Substitutions in a minibinder against a Pseudomonas DUF3077 protein

The target was a DUF3077 domain-containing protein from Pseudomonas.

Target sequence: MNKPLVTTEQKFSDYGSDGERSYVFAVNAGVGGECALNQASDLIASVLDAVKEAAMGKPLQGNQAWLVHHSLASAKAVVDALSSTYQFDDGM

Starting binder sequence: MSEEVKEILEEALEKINKAKTEEERIEYAIELMEELKKYDDNPDLDIVDYFESVLDEASSLSEKSALKDLKRALQLLEVFVAIKEKKQKQ

A model of the two together, with the target as the first chain:
């Protein structure tokens, strides 16, 4: 019976400059791991077709490029928030 | 994909994962794309195929291993998107 996997706070999408950090978004601490991973999976799924089309030469630009970038950053922040909580429990 | 392409990808991912700035990650990924061009007509598809193979393997791994592999794959995709956005900025 391992500890339940929960998020830690994970800020992302930094708009700051010159030593100031300005984060509009963060993963909330304490979200259950299953819920957080489902949301990360949904974020990835929502942009995967656009990424594949870009790889085949279709332009990735404008608001769609922004949404893809933000969705991937959000999903990665969720994974990071869970990974920091999980912390390797052996000599990995 | 060929063994050489996979090795090139894995070496680049190691550099990208260890980089401390977004600028360094983008530079390493651009180097990856230039190197892959020597082997394949469309290096962008090599990157997406690698991501999909990591996702497939992660679905059959333990929860801990899945998080580790997914983190690497997402980092690659973020850099890929950043490169595509840079090419489209006009």
């Amino acid at each position: 019976m391992n500890k339940p996997l929960v998020t830690t706070e994970q800020k992302f999408s930094d708009y700051g400059s010159d030593g100031e950090r300005s984060y509009v978004f963060a993963v909330n601490a304490g979200v259950g791991g299953e819920c957080a991973l489902n949301q990360a999976s949904d974020l990835i799924a929502s942009v995967l077709d656009a990424v594949k089309e870009a790889a085949m030469g279709k332009p990735l630009q404008g608001n769609q490029a922004w949404l893809v970038h933000h969705s991937l950053a959000s999903a990665k922040a969720v994974v990071d928030a869970l990974s920091s909580t999980y912390q390797f429990d052996d000599g990995m | 994909m060929s063994e050489e392409v996979k090795e090139i990808l894995e070496e680049a991912l190691e550099k990208i994962n260890k980089a401390k700035t977004e600028e360094e990650r983008i530079e390493y990924a651009i180097e990856l794309m230039e190197e892959l061009k020597k082997y394949d007509d469309n290096p962008d598809l090599d990157i997406v195929d690698y991501f999909e193979s990591v996702l497939d393997e992660a679905s059959s791994l333990s929860e801990k291993s899945a998080l580790k592999d997914l983190k690497r794959a997402l980092q690659l995709l973020e850099v890929f998107v950043a490169i595509k956005e840079k090419k489209q900025k006009q």

Nothing was tested at the bench, so every structure and every effect on binding below is a model's prediction.

The first mutant carried L74A, and its predicted binding was greatly weakened relative to the starting design. Leu74, in the binder's fourth helix, had rested against the target's Ile44, Ala75, Lys76 and Val79. With alanine there, the model could not place the binder with any confidence. The leucine probably filled a largely nonpolar hollow that a lone methyl group could not. The starting design remained the current lead.

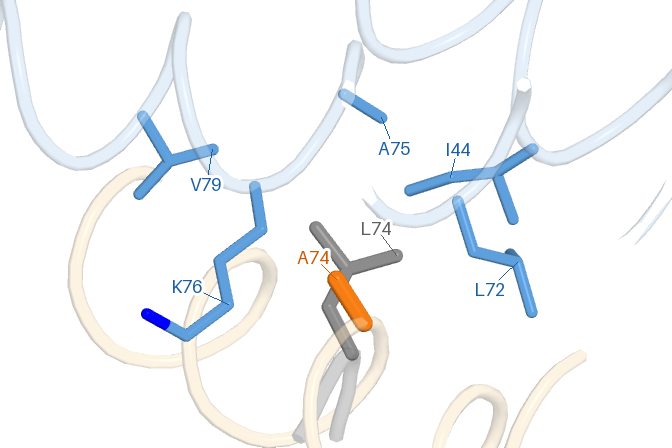
L74A beside target Ile44, Leu72, Ala75, Lys76 and Val79, with the old side chain in gray, the new one in orange and the target's residues in blue. Dashes in these pictures mark polar contacts in a single prediction; a bond that most other predictions lack is treated as absent in the text.

The L67M substitution was predicted to reduce affinity for the target. Leu67, two turns earlier in the same helix, had touched target Val79 and Leu82. Methionine kept Leu82 and reached the target's Leu5 and Tyr86, but let go of Val79, as did binder Leu74. Both side chains are hydrophobic, so shape was the likely issue, with branched leucine fitting beside Val79 better than the longer, more flexible methionine. Leu67 stayed.

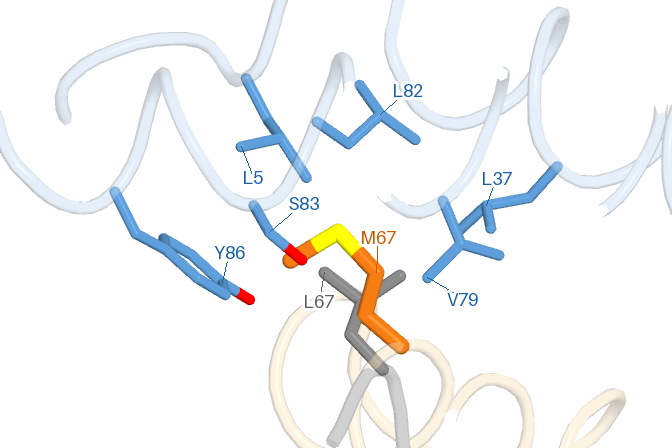
L67M with target Leu5, Leu37, Val79, Leu82, Ser83 and Tyr86.

Swapping in A66R made the binder a stronger one, according to the model. Ala66, also in the fourth helix, had made no lasting contact with the target. Arginine lay along target Leu37 and hydrogen bonded to Asn38, and nearby binder Glu63 picked up target Gly33 and the backbone of Glu34. Arginine seems suited to such a spot, since its aliphatic stem can cover a leucine while its tip finds a polar partner. The gain came despite the loss of a salt bridge between binder Glu52 and target Lys52. This mutant became the current lead.

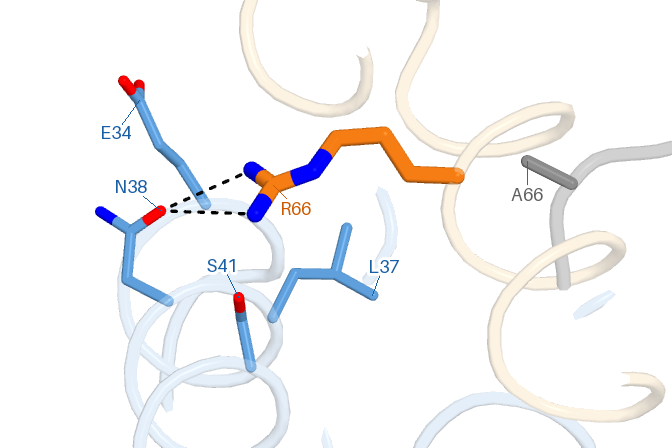
A66R with target Glu34, Leu37, Asn38 and Ser41.

Given E63Q, the binder was expected to bind about as well as the current lead. Binder Glu63 had hydrogen bonded to the backbone of target Leu5 and Glu34, but its charge sat close to the like charge of Glu34. Glutamine removed that repulsion and kept the contacts with target Leu5, Gly33 and Leu37, while giving up the hydrogen bonds. The two effects may have cancelled, and the substitution was not kept at this step.

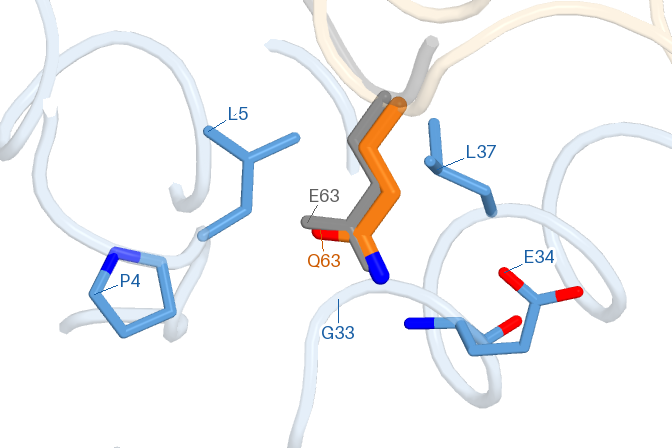
E63Q with target Pro4, Leu5, Gly33, Glu34 and Leu37.

For V5M, predicted binding improved relative to the current lead. Position 5 lies in the binder's first helix, and neither valine nor methionine made steady contact with the target. Elsewhere, binder Leu70 gained target Ser41, and binder Leu77 lost target Leu72. These shifts do not explain the gain, which may have come indirectly through the binder's own packing. Met5 was carried forward with Arg66.

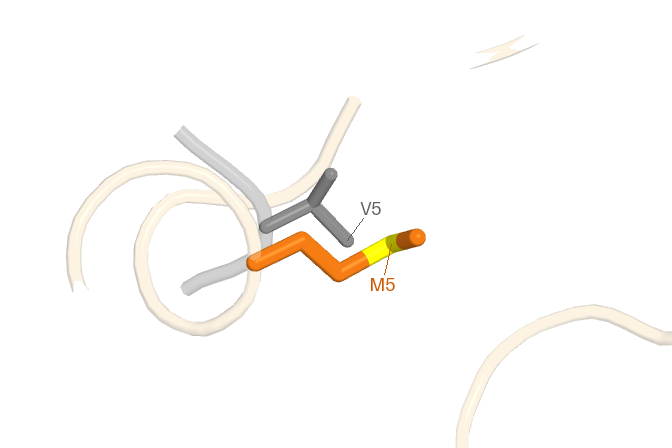
V5M, with no target residue near enough to be drawn.

Together, the K64W and L74D substitutions were predicted to reduce affinity sharply. Binder Lys64 had leaned on target Tyr86, and Leu74 had occupied its site between target Ile44 and Val79. The double mutant had no reliably modelled binding position. Given the earlier alanine result, a short, charged aspartate in that nonpolar site was a plausible cause, but the tryptophan's share could not be separated from it. Both were dropped.

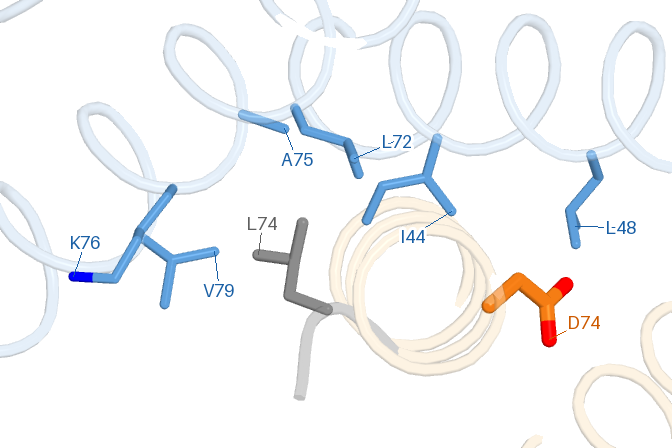
L74D, laid onto the earlier design's pose, with target Ile44, Leu48, Leu72, Ala75, Lys76 and Val79.

With D44W and E63Q swapped in together, the binder came out stronger in the prediction. Asp44, in the binder's third helix, had rested on target Ala55, which the tryptophan only grazed. Binder Gln63 held a hydrogen bond to the backbone of target Leu5 and lost the one to Glu34. Around them, binder Leu45 gained target Met56, Leu74 gained target Leu72 and Leu77 gained target Val51, although binder Val48 and Val81 each shed a contact. E63Q alone had been neutral in an earlier background, which hinted at a role for the tryptophan without isolating it. Both substitutions joined the current lead.

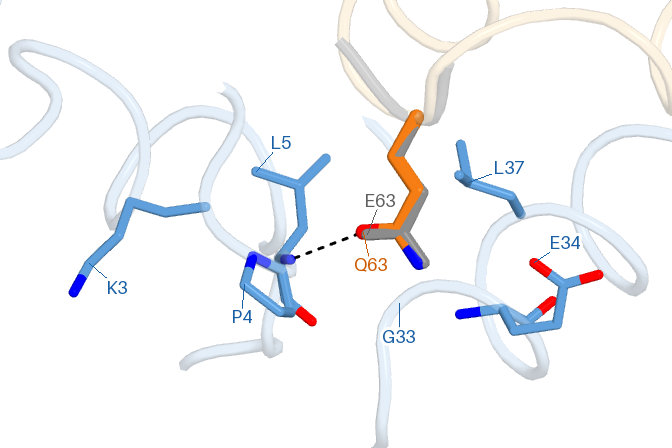
E63Q in the double mutant, with target Lys3, Pro4, Leu5, Gly33, Glu34 and Leu37.

If given I30R, the binder would likely bind no differently. Position 30 is in the binder's second helix, and neither residue there engaged the target in a sustained way. Some contacts were traded around target Leu48, Val51 and Lys52, with no evident net effect from this large change in chemistry. Ile30 was retained.

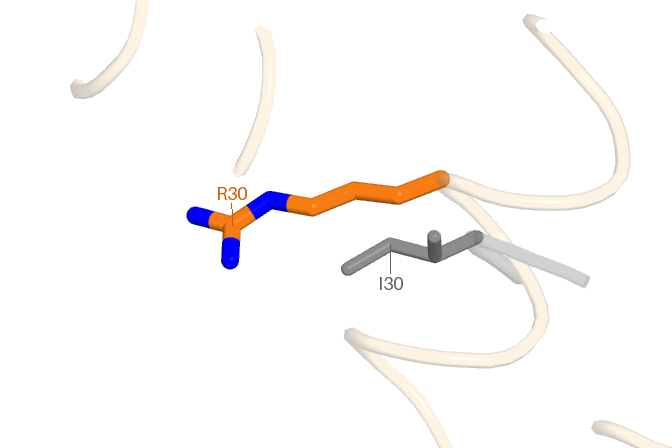
I30R, with no target residue within drawing range.

For the mutant combining W44S and K64L, computed binding was much weaker than for the current lead. Binder Ser44 sat against target Ala55, and Leu64 touched target Tyr86 just as the lysine had. Binder Phe80 lost target Ala54, while the salt bridge from binder Glu52 to target Lys52 returned. Such modest changes did not account for so large a drop, and this mutant alone could not apportion it. Neither substitution was kept.

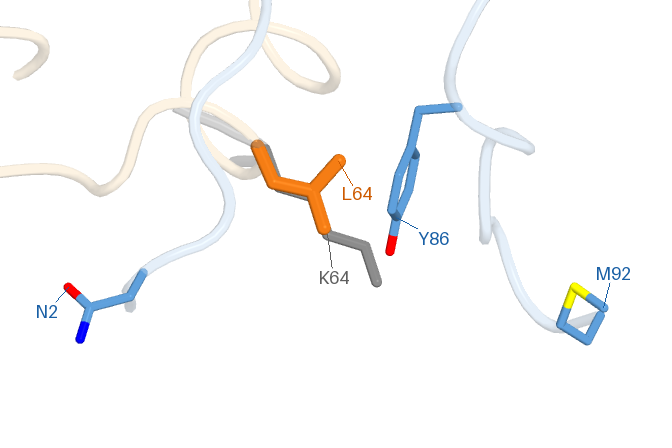
K64L with target Asn2, Tyr86 and Met92.

The W44S substitution on its own was predicted to reduce affinity, though less severely than the pair had. Serine, like tryptophan, only brushed target Ala55. The losses lay elsewhere, as binder Phe51, Leu77 and Phe80 came away from target Leu48, Val47 and Val51, respectively. The bulky ring may therefore have helped by supporting the binder's neighboring hydrophobic side chains. The comparison also suggested that K64L had added a cost of its own, at least alongside Ser44. Trp44 stayed.

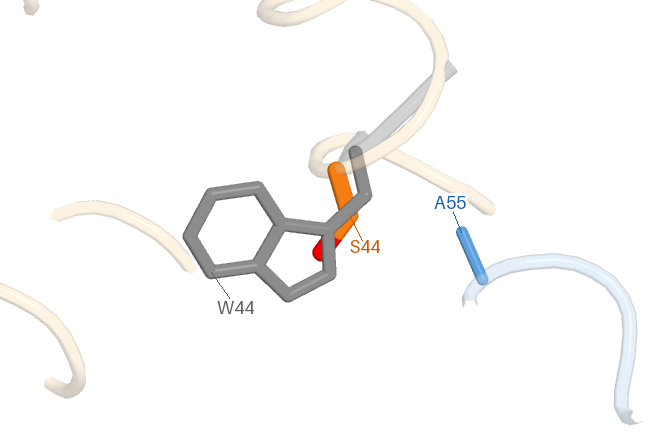
W44S beside target Ala55.

Swapping in L77D left the binder far weaker in the model. Leu77, in the fourth helix, had nestled among target Val47, Leu48, Val51 and Leu72, and aspartate kept only Leu72. Binder Leu70 and Leu74 also lost contacts, and new ones formed elsewhere evidently did not compensate. A carboxylate pays heavily for leaving water, and this hydrocarbon patch presumably offered it nothing in return. The current lead was unchanged.

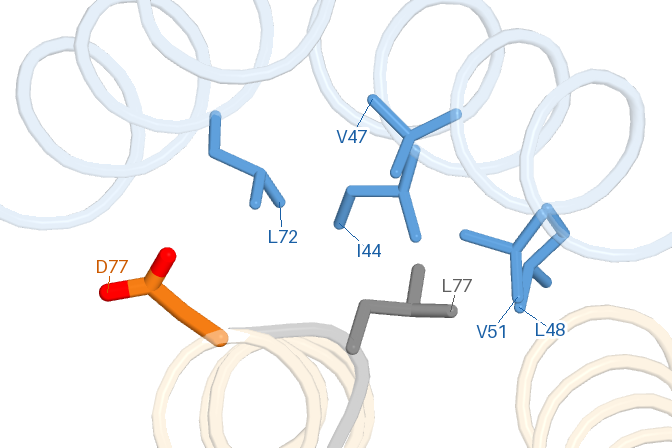
L77D with target Ile44, Val47, Leu48, Val51 and Leu72.

Given both V48A and F80H, the binder was expected to bind the target much worse. Binder Val48, in the third helix, had touched target Leu48 and Lys52, and alanine reached only Lys52. Binder Phe80, in the fourth, had covered target Val51, Ala54 and Ala55, and the smaller, more polar histidine held only Val51. Binder Lys84 also lost its hydrogen bond to the backbone of target Ala54. Both substitutions withdrew nonpolar surface from the same target helix, so either or both could have been responsible, and neither was kept.

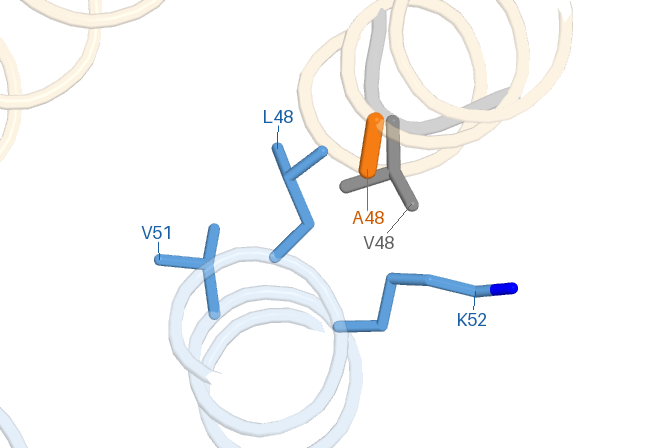
V48A with target Leu48, Val51 and Lys52.

For L70V, predicted binding was essentially unchanged relative to the current lead. Leu70, in the binder's fourth helix, had lain against target Ser41 and Ile44. The shorter valine made only glancing contact with target Ala40, Ile44 and Val79, while binder Leu77 moved into contact with Ile44. The site appeared to tolerate a somewhat smaller hydrophobic residue, but with no advantage, so Leu70 remained.

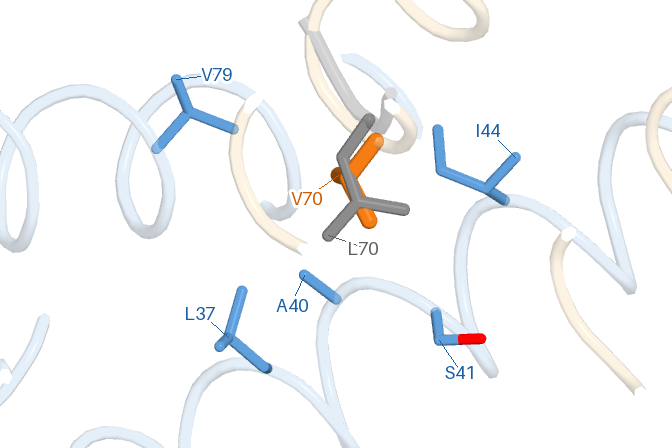
L70V with target Leu37, Ala40, Ser41, Ile44 and Val79.

The D69A substitution was predicted to reduce affinity greatly. Neither aspartate nor alanine at this position in the fourth helix touched the target consistently. Binder Phe51, Gln63 and Phe80 lost their contacts with target Leu48, Gly33 and Ala55, respectively, which suggested a disturbance spread along the interface. Asp69 may have helped organize the binder itself, but the contacts gave no direct explanation. It was left in place.

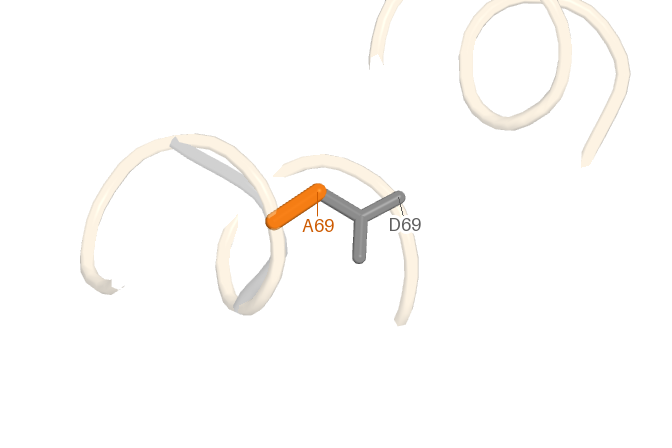
D69A, with no target residue close enough to appear.

With L70I swapped in, the binder was modelled as binding much like the current lead. Isoleucine kept the leucine's contacts with target Ser41 and Ile44 and added Leu37 and Ala40, while binder Phe51 lost target Leu48 and binder Leu55 lost target Ala45. A wider local footprint thus brought no overall benefit. As with valine, the position seemed indifferent to the exact aliphatic shape, and Leu70 was kept.

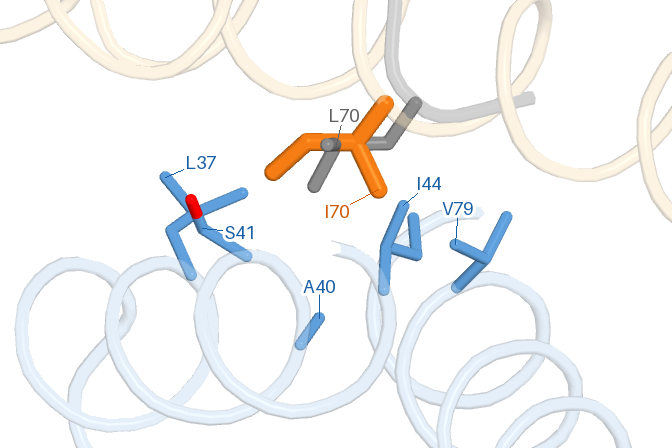
L70I with target Leu37, Ala40, Ser41, Ile44 and Val79.

If given E78V, the binder would likely bind the target far worse. Glu78, in the fourth helix, had only skimmed target Leu72 and Lys76. Valine settled against Leu72 but no longer reached Lys76, and binder Lys84 lost its hydrogen bond to the backbone of target Lys58. The loss of a negative charge near Lys76, or valine's poorer fit to a helix, may have contributed, though the contacts alone did not explain the size of the drop. The substitution was not kept.

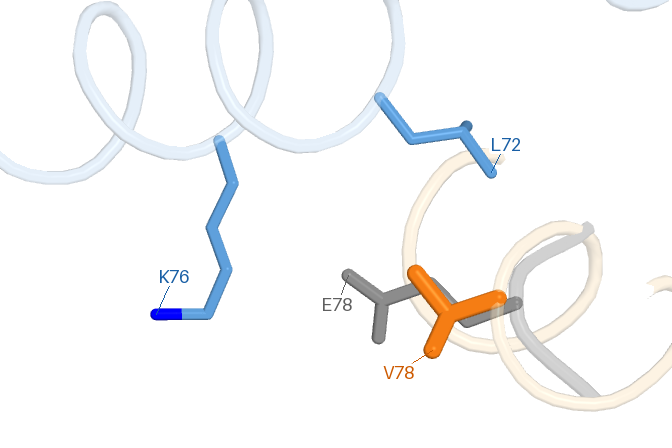
E78V with target Leu72 and Lys76.

The best design overall was the lead that emerged from the D44W and E63Q mutant, carrying V5M, D44W, E63Q and A66R. It was predicted to bind far better than the starting design, with a confidently modelled interface.

Final binder sequence: MSEEMKEILEEALEKINKAKTEEERIEYAIELMEELKKYDDNPWLDIVDYFESVLDEASSLSQKSRLKDLKRALQLLEVFVAIKEKKQKQ

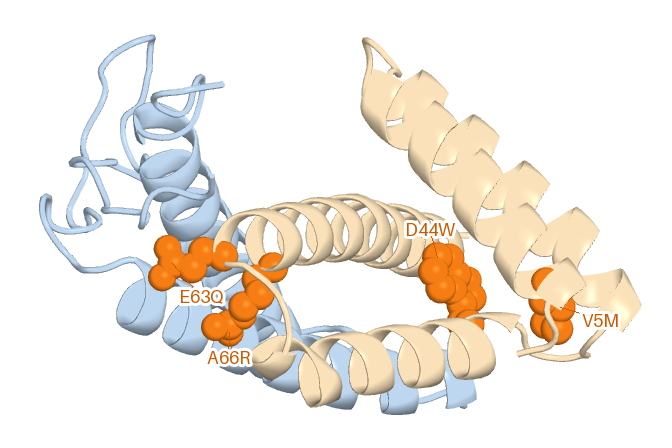
The whole final complex, with the target in pale blue, the binder in pale orange and the side chains that differ from the start as orange spheres.

For this target, the predictions favor a binder that lays a hydrophobic stripe along the target's helices. Leucines at binder positions 74 and 77 carry its center, covering target Ile44, Val47, Leu48, Val51, Leu72 and Val79, and leucine is preferred to methionine at 67. Position 70 accepts leucine, isoleucine or valine. Binder Val48 and Phe80, tested only as a pair, extend the stripe toward target Ala55, and tryptophan is favored over serine at binder position 44 despite hardly touching the target.

Around that stripe, the predictions favor long polar side chains. Arginine at binder position 66 covers target Leu37, hydrogen bonds to Asn38 and, in the final model, forms a salt bridge with Glu34. Binder position 63 tolerates glutamate or glutamine, and Glu78 and probably Lys64 are best retained. Binder Met5 and Asp69 are also favored, for reasons the interface does not reveal. The changes to avoid are shrinking Leu74, putting an acid into the hydrophobic center, and replacing polar residues with nonpolar ones on the assumption that little contact means little importance. Nor is the salt bridge from binder Glu52 to target Lys52 worth pursuing for its own sake, since it was lost in a mutant predicted to be stronger and returned in several predicted to be weaker.